Biochemist: The target is a DNA methyltransferase from Fretibacterium.

Target sequence: MRCRGSGPSSGAERGGFLKEARPTSGRVLSALFNILGSMEGLSFLDLFAGTGRVGLEALNRGAEAVVWVESVRSRAQAIERAVARAPSGETAVLGLEIRRAVAWLRKRERTFDIIFADPPYHEGWGEALLGLRGLSALLAPEGILVVEHSVREPLAIPSEWCLDTGRDYGETRLTFLGSAKKGRTTSSVKEE

Starting nanobody, numbered sequentially along the chain: DVQLVESGGGLVQPGGSLRLSCAASGFLRLIRPMGWFRQAPGKEREFIGAINRRDGSTYYAVSEKGRFTISRDNSKNTLYLQMNSLRPEDTAVYYCAAQHRSNVVMSEEKVVYWGQGTLVTVSS

The predicted pose of the binder on its target:
């Protein structure tokens, strides 16, 4: 089943050279949470966590649970230290590469209301991200995946995902996706 | 971001009926329960009832005695409160409320979006 959504907008200038972890810009962070609103009672996965700034903002906005995935040990440890100072809530930092982290979460039957992904540029994630085995199963019923990516690097969207909406902020696009089965399953099963 | 806009309030005679509406707009993907609260002058806000947006099930405050019915229009993201056999003690500001999908039972503490309220006055 295909979801309906708006088409992408044209992009602006490219960003600078990527070195290590690139934090989500303040503009994009604000835009994301202006759309999402309150996080109260929600679970959040920061899938390419980097500095962990996005997941920390979700926690500060009332998320009940936040999980960060960051394969670089020094960055994962920095997130752990920042989280130790935060208000209470269920938190975990997975120092694993993405495929292993997704498998680990699936084994535990974890689901999330929101999954955020800001994959590194030029590593093929525009083509690979939405094909990751088990990723869509990490979404809670009616959950949403948000991908931050370059307007010049569009996502390949397989049929198991539905485009909900896209928003452009200069060269950066936030693409909002739901599961084709879970987010709209009421029409395929309940109509019998 | 979610907006809730109530309408349909006004003056009604005791024993009369009134239907309130709540139009929801914005990013509704994460909203599951929607419901109604009211606040009489000088009183605390009290829960009336809610509907689960996913399965359409309704539930009502224990104190509610079947005079009020919650329904929805699936196509318009609109919630209704049908109020029958109104009494002067039903005079209040009526609020539409929404909370996130991870909480199926509505409570004032977990409400994340409120409407502005609509006044219902029951008086002869």
């Amino acid at each position: 089943m295909r979801c309906r959504g708006s088409g992408p907008s044209s992009g602006a200038e490219r960003g600078g050279f990527l070195k290590e972890a690139r934090p989500t810009s303040g503009r994009v962070l604000s835009a994301l949470f202006n759309i999402l609103g309150s996080m109260e009672g929600l679970s959040f996965l920061d899938l390419f966590a980097g500095t962990g700034r996005v997941g920390l903002e979700a926690l500060n906005r009332g998320a009940e649970a936040v999980v960060w995935v960051e394969s670089v040990r020094s960055r994962a440890q920095a997130i752990e230290r920042a989280v130790a100072r935060a208000p209470s809530g269920e938190t975990a930092v997975l120092g694993l590469e993405i495929r292993r982290a997704v498998a680990w979460l699936r084994k535990r039957e974890r689901t999330f209301d929101i999954i955020f992904a800001d994959p590194p540029y030029h590593e093929g994630w525009g083509e690979a991200l939405l094909g990751l085995r088990g990723l869509s199963a990490l979404l809670a019923p009616e959950g949403i995946l948000v991908v931050e990516h370059s307007v010049r690097e569009p996502l390949a969207i397989p049929s198991e995902w539905c485009l909900d909406t896209g928003r452009d902020y200069g060269e950066t696009r936030l693409t909002f996706l739901g599961s084709a089965k879970k987010g709209r399953t009421t029409s395929s099963v309940k109509e019998e | 971001d979610v907006q809730l806009v109530e309408s349909g309030g006004g003056l009604v005679q005791p024993g009369g009926s009134l239907r309130l509406s709540c139009a929801a707009s914005g990013f509704l993907r994460l909203i599951r329960p929607m419901g109604w609260f009211r606040q009489a002058p000088g009183k605390e806000r009290e829960f009336i009832g809610a509907i689960n947006r996913r399965d359409g099930s309704t539930y009502y405050a224990v104190s509610e005695k079947g005079r009020f019915t919650i329904s929805r229009d699936n196509s318009k993201n609109t919630l209704y409160l049908q109020m029958n056999s109104l009494r002067p003690e039903d005079t209040a500001v009526y609020y539409c409320a929404a909370q996130h999908r991870s909480n199926v039972v509505m409570s004032e503490e977990k409400v994340v979006y409120w409407g502005q309220g609509t006044l219902v006055t029951v008086s002869s």

Structural biologist: All structures and binding effects here are computed predictions, not measurements.

Biochemist: What does R29Y/R54Y do to the nanobody?

Structural biologist: It is expected to hurt badly. In CDR1, R29 forms a salt bridge with target D164 and hydrogen bonds to the backbone of E142 and G143, while R54 in CDR2 only grazes the target. The candidate cannot be placed reliably, plausibly because tyrosine lacks R29's charge.

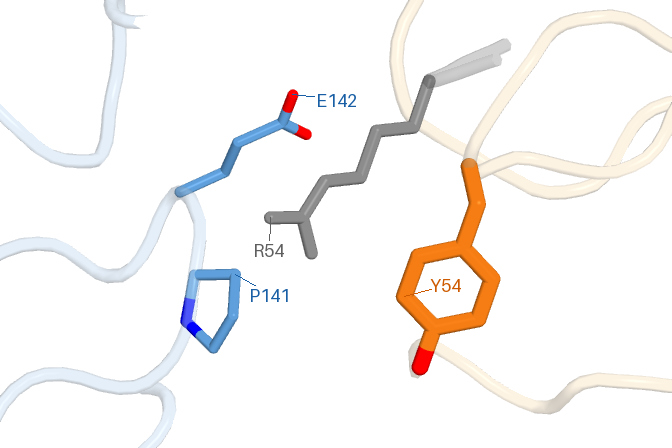
R54Y overlaid near target P141 and E142, with the old side chain gray, the new one orange and target residues blue. These views use one predicted model apiece and draw its polar contacts as dashes; only those that persist from model to model count as bonds in the text.

Biochemist: What about L30E/V112S?

Structural biologist: Binding becomes far less likely, by the model. Binder L30 rests against target I114, and V112 in CDR3 against S38 and E40. No dependable pose emerges. A charge beside isoleucine is probably costly, though either change could be responsible.

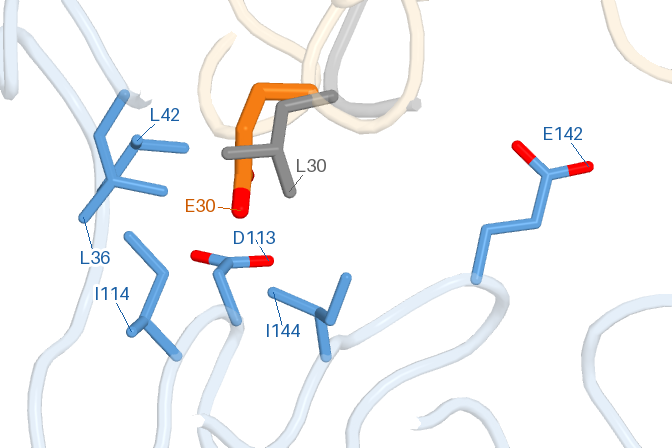
L30E overlaid near target L36, L42 and I114.

Biochemist: And R29F/S102G?

Structural biologist: This candidate is much less likely to bind than the start, with no clear modelled pose. Phenylalanine cannot reproduce R29's polar contacts, and glycine may loosen CDR3 where S102 hydrogen bonds to the backbone of target G41.

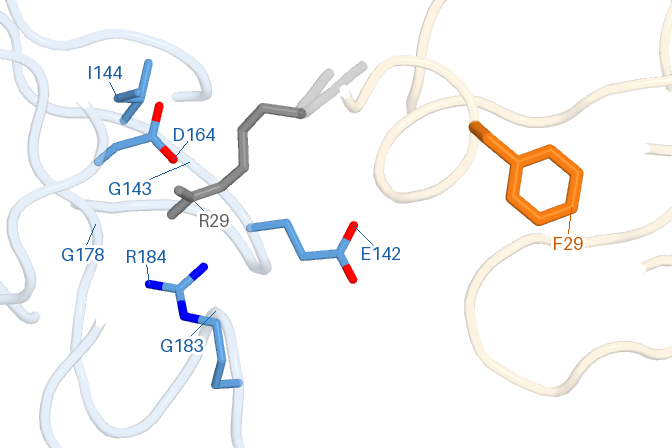
R29F overlaid near target E142, G143 and D164.

Biochemist: How does H100R/S102G fare?

Structural biologist: The pair is expected to hurt greatly. H100 in CDR3 nestles against target S38, M39 and L42 and hydrogen bonds to the backbone of S38 and E40. Arginine may be too long for that niche, but the new pose is uncertain and S102G could contribute.

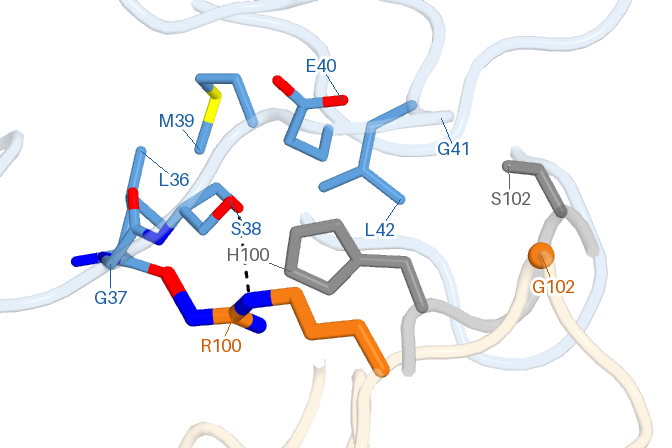
H100R/S102G beside the target stretch from L36 to L42.

Biochemist: Suppose the change is L30D/S102P?

Structural biologist: By the model, it is far less likely to bind, and its placement is unresolved. Aspartate would bring charge to hydrophobic target I114, while proline removes the serine hydroxyl and may constrain the loop near target G41.

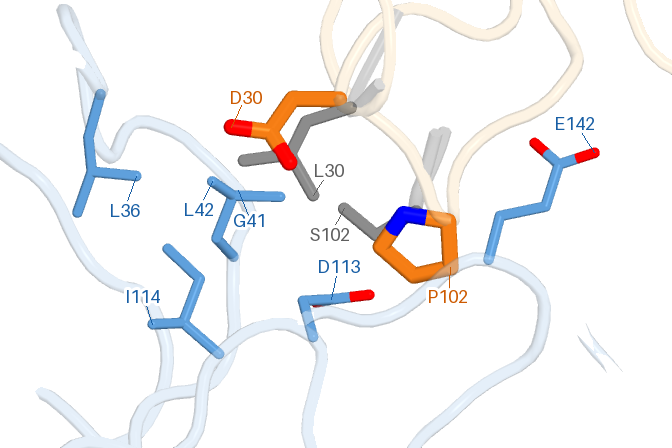
L30D/S102P overlaid near target G41, L42 and I114.

Biochemist: What happens with F27Q/D55W?

Structural biologist: It is expected to hurt severely, leaving no convincing pose. F27 in CDR1 covers a hydrophobic patch of target I35, L36, I144 and F176, which polar glutamine would suit poorly. Binder D55 has no stable contact, so I suspect the loss of F27, though the tryptophan could also interfere.

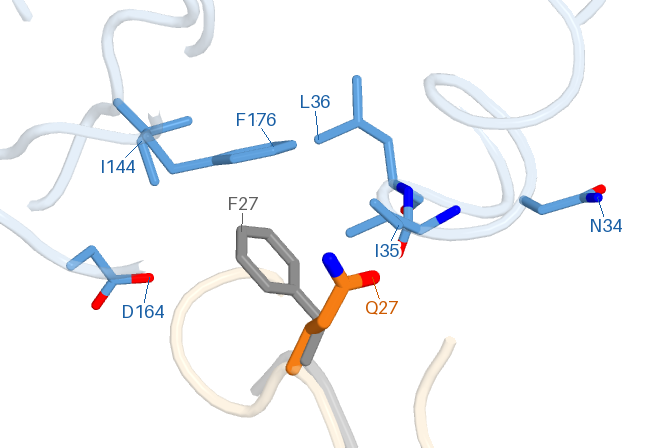
F27Q overlaid near target I35, L36, I144 and F176.

Biochemist: What about L28I/R101T?

Structural biologist: This one is more likely to bind, by the model, and replaces the start as the current lead. Binder position 28 makes no lasting contact before or after. R101's salt bridge with target D113 and contacts with P141 give way to a threonine hydrogen bond with D113. Binder D1 gains packing against target G37, and H100 against E40, while V112 loses S38. A shorter side chain may let CDR3 settle differently, but neither change is tested alone.

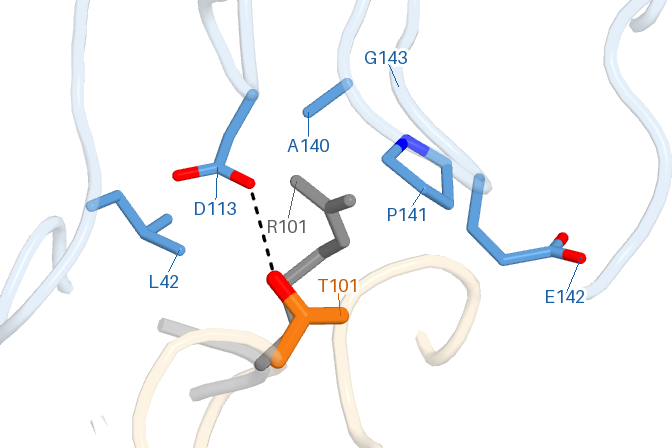
R101T near target D113 and P141.

Biochemist: On that lead, what does F27S/L30R do?

Structural biologist: It is expected to hurt a great deal, and no trustworthy pose results. Serine is probably too small and polar to replace F27 against target I35, L36 and F176, and arginine puts a charge where L30 meets target I114. Candidates with either sign of charge at position 30 fare badly, though always alongside another change.

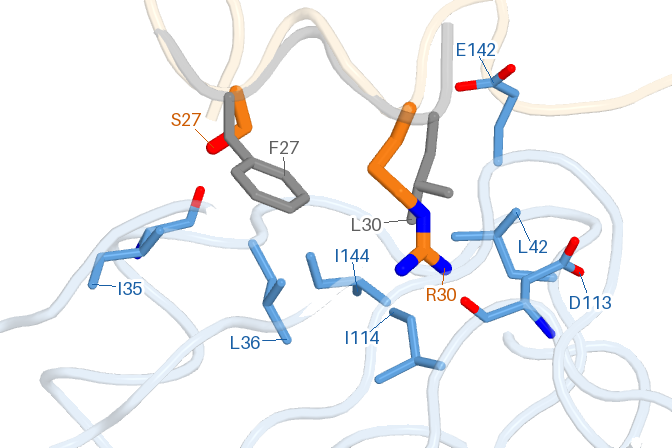
F27S/L30R overlaid near target I35, L36 and I114.

Biochemist: And R54K/S102R?

Structural biologist: It leaves predicted binding about as likely, so neither change is kept. In the current lead, binder R54 contacts target G183, R184 and T185; lysine instead forms a salt bridge with E142. R102 trades serine's bond to target G41 for a salt bridge with D113, and binder H100 loses its packing against E40. Gains and losses may cancel, as surface salt bridges often barely repay the cost of shedding water.

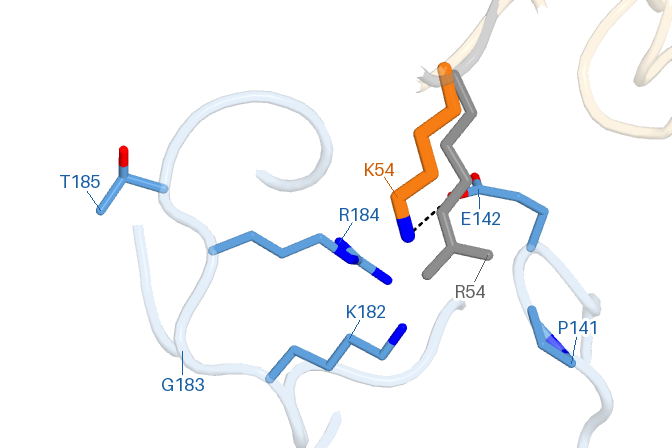
R54K near target E142, G183, R184 and T185.

Biochemist: How does F27W/H100I turn out?

Structural biologist: The model makes it far less likely to bind and cannot settle on a placement. Tryptophan is still aromatic, but may be too bulky for F27's patch. Isoleucine has no side-chain nitrogen to take over H100's hydrogen bonds to the backbone of target S38 and E40. Either could explain the loss.

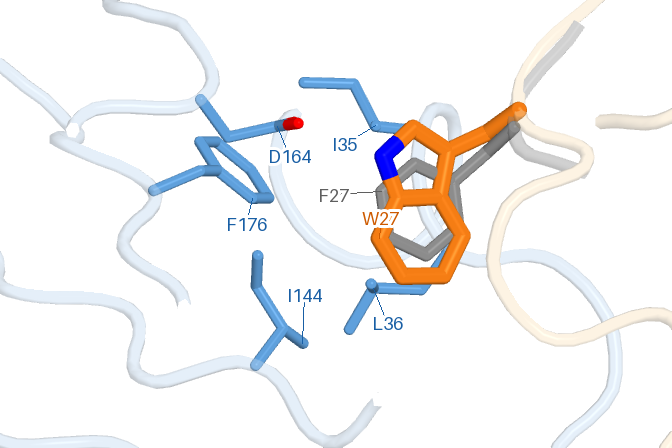
F27W overlaid near target I35, L36 and F176.

Biochemist: What comes of S102F/Y113L?

Structural biologist: Together they are expected to hurt badly. Binder S102 and Y113 hydrogen bond to the backbone of target G41 and S38, respectively. Both replacements lack a hydroxyl, so CDR3 may lose its hold on that loop, although the new pose is too uncertain to confirm it.

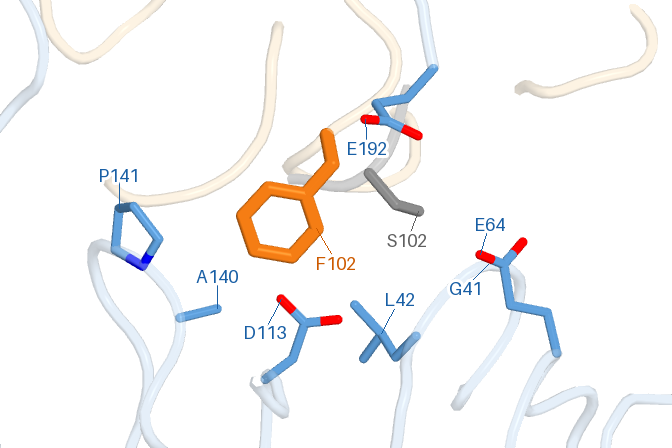
S102F overlaid near target G41, L42 and D113.

Biochemist: What happens with R32K/R54Y?

Structural biologist: The pair is expected to help, and this candidate becomes the current lead. Binder R32 only brushes target E142, and K32 has no consistent partner here. Y54 lies against E142, giving up arginine's contacts with target G183, R184 and T185, and binder H100 loses its packing against E40. The ring may suit the carbon portion of the glutamate, but the two effects cannot be separated. Since R54Y is tolerated here, R29Y looks the likelier culprit in the first candidate.

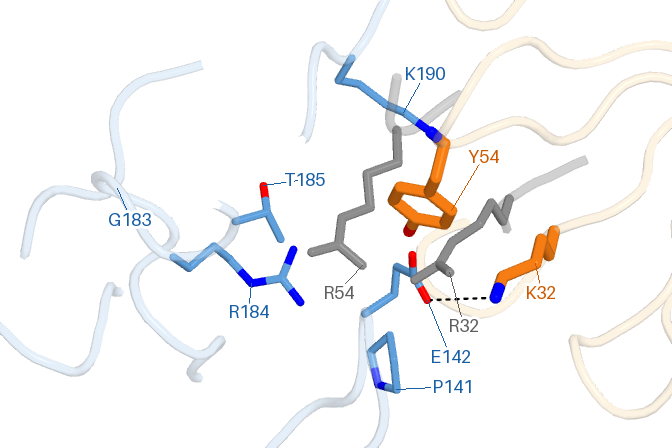
R32K/R54Y near target E142, G183, R184 and T185.

Biochemist: And V104L/V105P?

Structural biologist: Binding is more likely, by the model, so both join the current lead. Neither CDR3 position holds onto the target before or after, and binder H100 loses its packing against target M39. The contacts do not explain the gain. Proline might stiffen the loop in a useful shape, but that is a guess.

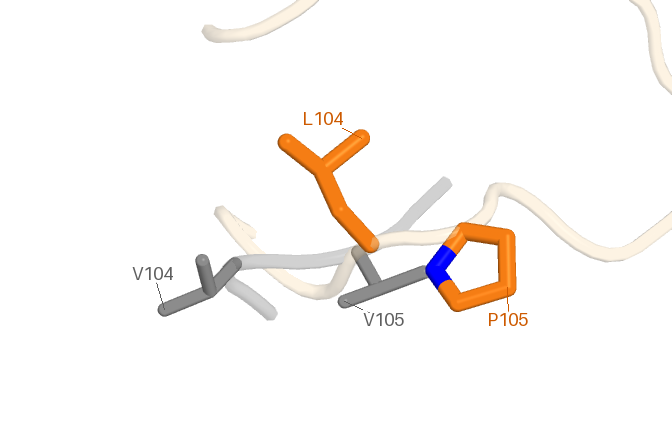
V104L/V105P with the old binder overlaid on the new pose and no target residue close enough to draw.

Biochemist: How about R29M/K32N?

Structural biologist: That is expected to hurt severely. In the current lead, R29 keeps its backbone bonds and salt bridge to target D164 while touching M1 and I144, and binder K32 now pairs with target D113. Two neutral replacements would remove both salt bridges, which may be why no reliable pose remains.

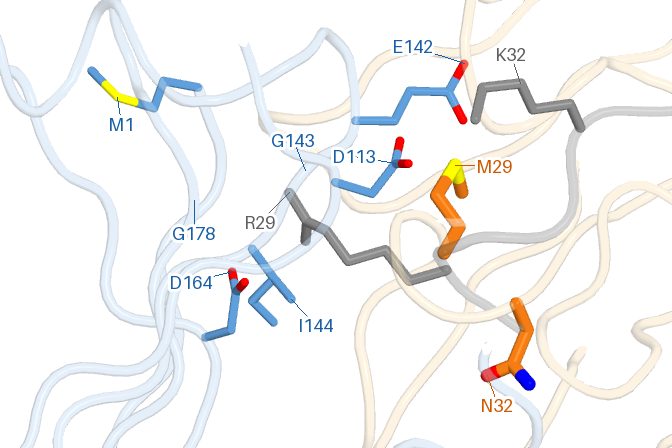
R29M/K32N near target D113, E142 and D164.

Biochemist: What does Y54R/H100R do?

Structural biologist: It is much less likely to bind, by the model, with its position unresolved. Binder Y54 rests on target E142, while H100 sits against target S38 and L42 and bonds to the E40 backbone. Earlier leads hold a pose with R54, and both candidates carrying H100R lose theirs, so arginine at 100 is the stronger suspect.

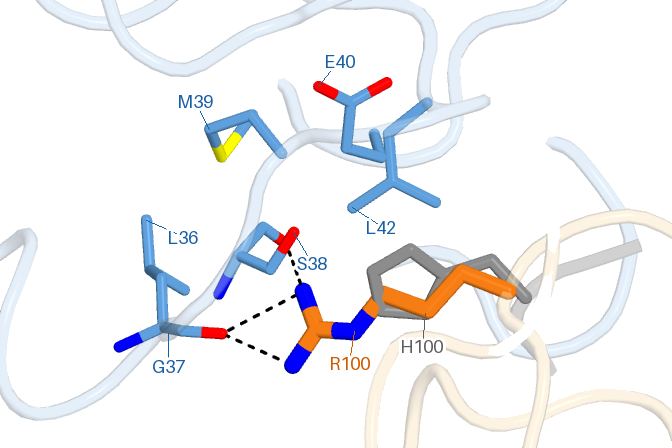
H100R near target S38, E40 and L42.

Biochemist: Suppose the change is F27R/R29L?

Structural biologist: It is expected to hurt greatly, and the candidate has no clear placement. Arginine would bring charge into F27's hydrophobic patch, while leucine cannot pair with target D164 as R29 does. The loop keeps its net charge, which suggests that where the charge sits matters.

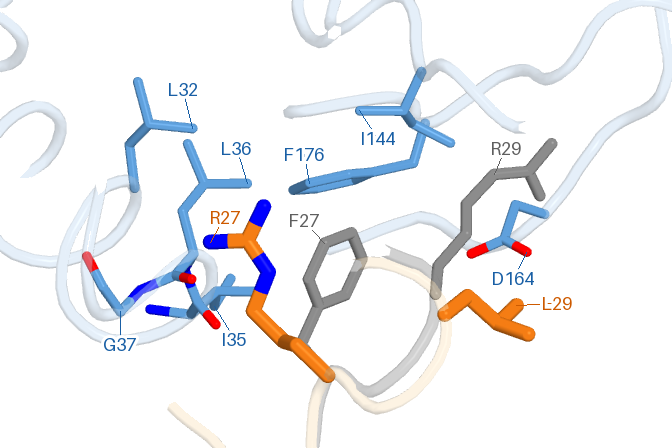
F27R/R29L overlaid near target I35, L36, D164 and F176.

Biochemist: And R29Y/Y113W?

Structural biologist: By the model, binding is far less likely, without a dependable pose. Tyrosine again forfeits R29's salt bridge, and tryptophan may disturb binder Y113's hydrogen bond and packing with target S38. Every candidate replacing R29 fares badly, whatever change accompanies it.

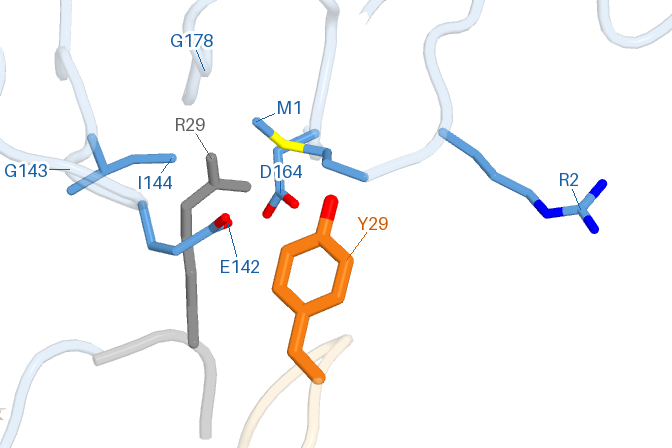
R29Y overlaid near target E142, G143 and D164.

Biochemist: Which design comes out best?

Structural biologist: The one carrying L28I/R32K/R54Y/R101T/V104L/V105P. It is far more likely to bind than the start, by the model, though confidence in its predicted interface is moderate.

Final sequence: DVQLVESGGGLVQPGGSLRLSCAASGFIRLIKPMGWFRQAPGKEREFIGAINRYDGSTYYAVSEKGRFTISRDNSKNTLYLQMNSLRPEDTAVYYCAAQHTSNLPMSEEKVVYWGQGTLVTVSS

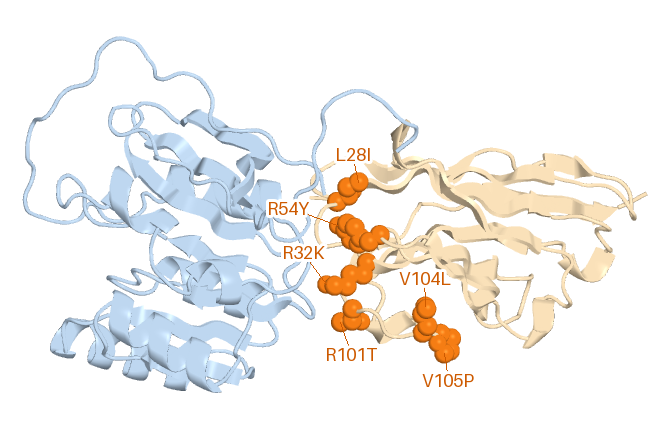
The whole final complex, with the target pale blue, the binder pale orange and side chains that differ from the start as orange spheres.

Biochemist: So what does this target want from a binder?

Structural biologist: The predictions favor a CDR1 with hydrophobic F27 on target I35, L36, I144 and F176, and L30 on L42 and I114. Beside them they favor positive charges, with binder R29 reaching target D164 and the E142 and G143 backbone, and K32 reaching D113. In CDR2, Y54 offers a ring to target E142. Binder H100 and Y113 supply rings and hydrogen bonds to the target loop around S38 and E40, supported by V112's packing, while binder D1 bonds backbone to backbone with target N34 and I35.

Because changes come in pairs, single-residue lessons are inferences. Still, the predictions disfavor polar or oversized residues at 27, charge at 30, and replacing R29, H100 or Y113. They favor keeping those contacts and varying the loop positions around them.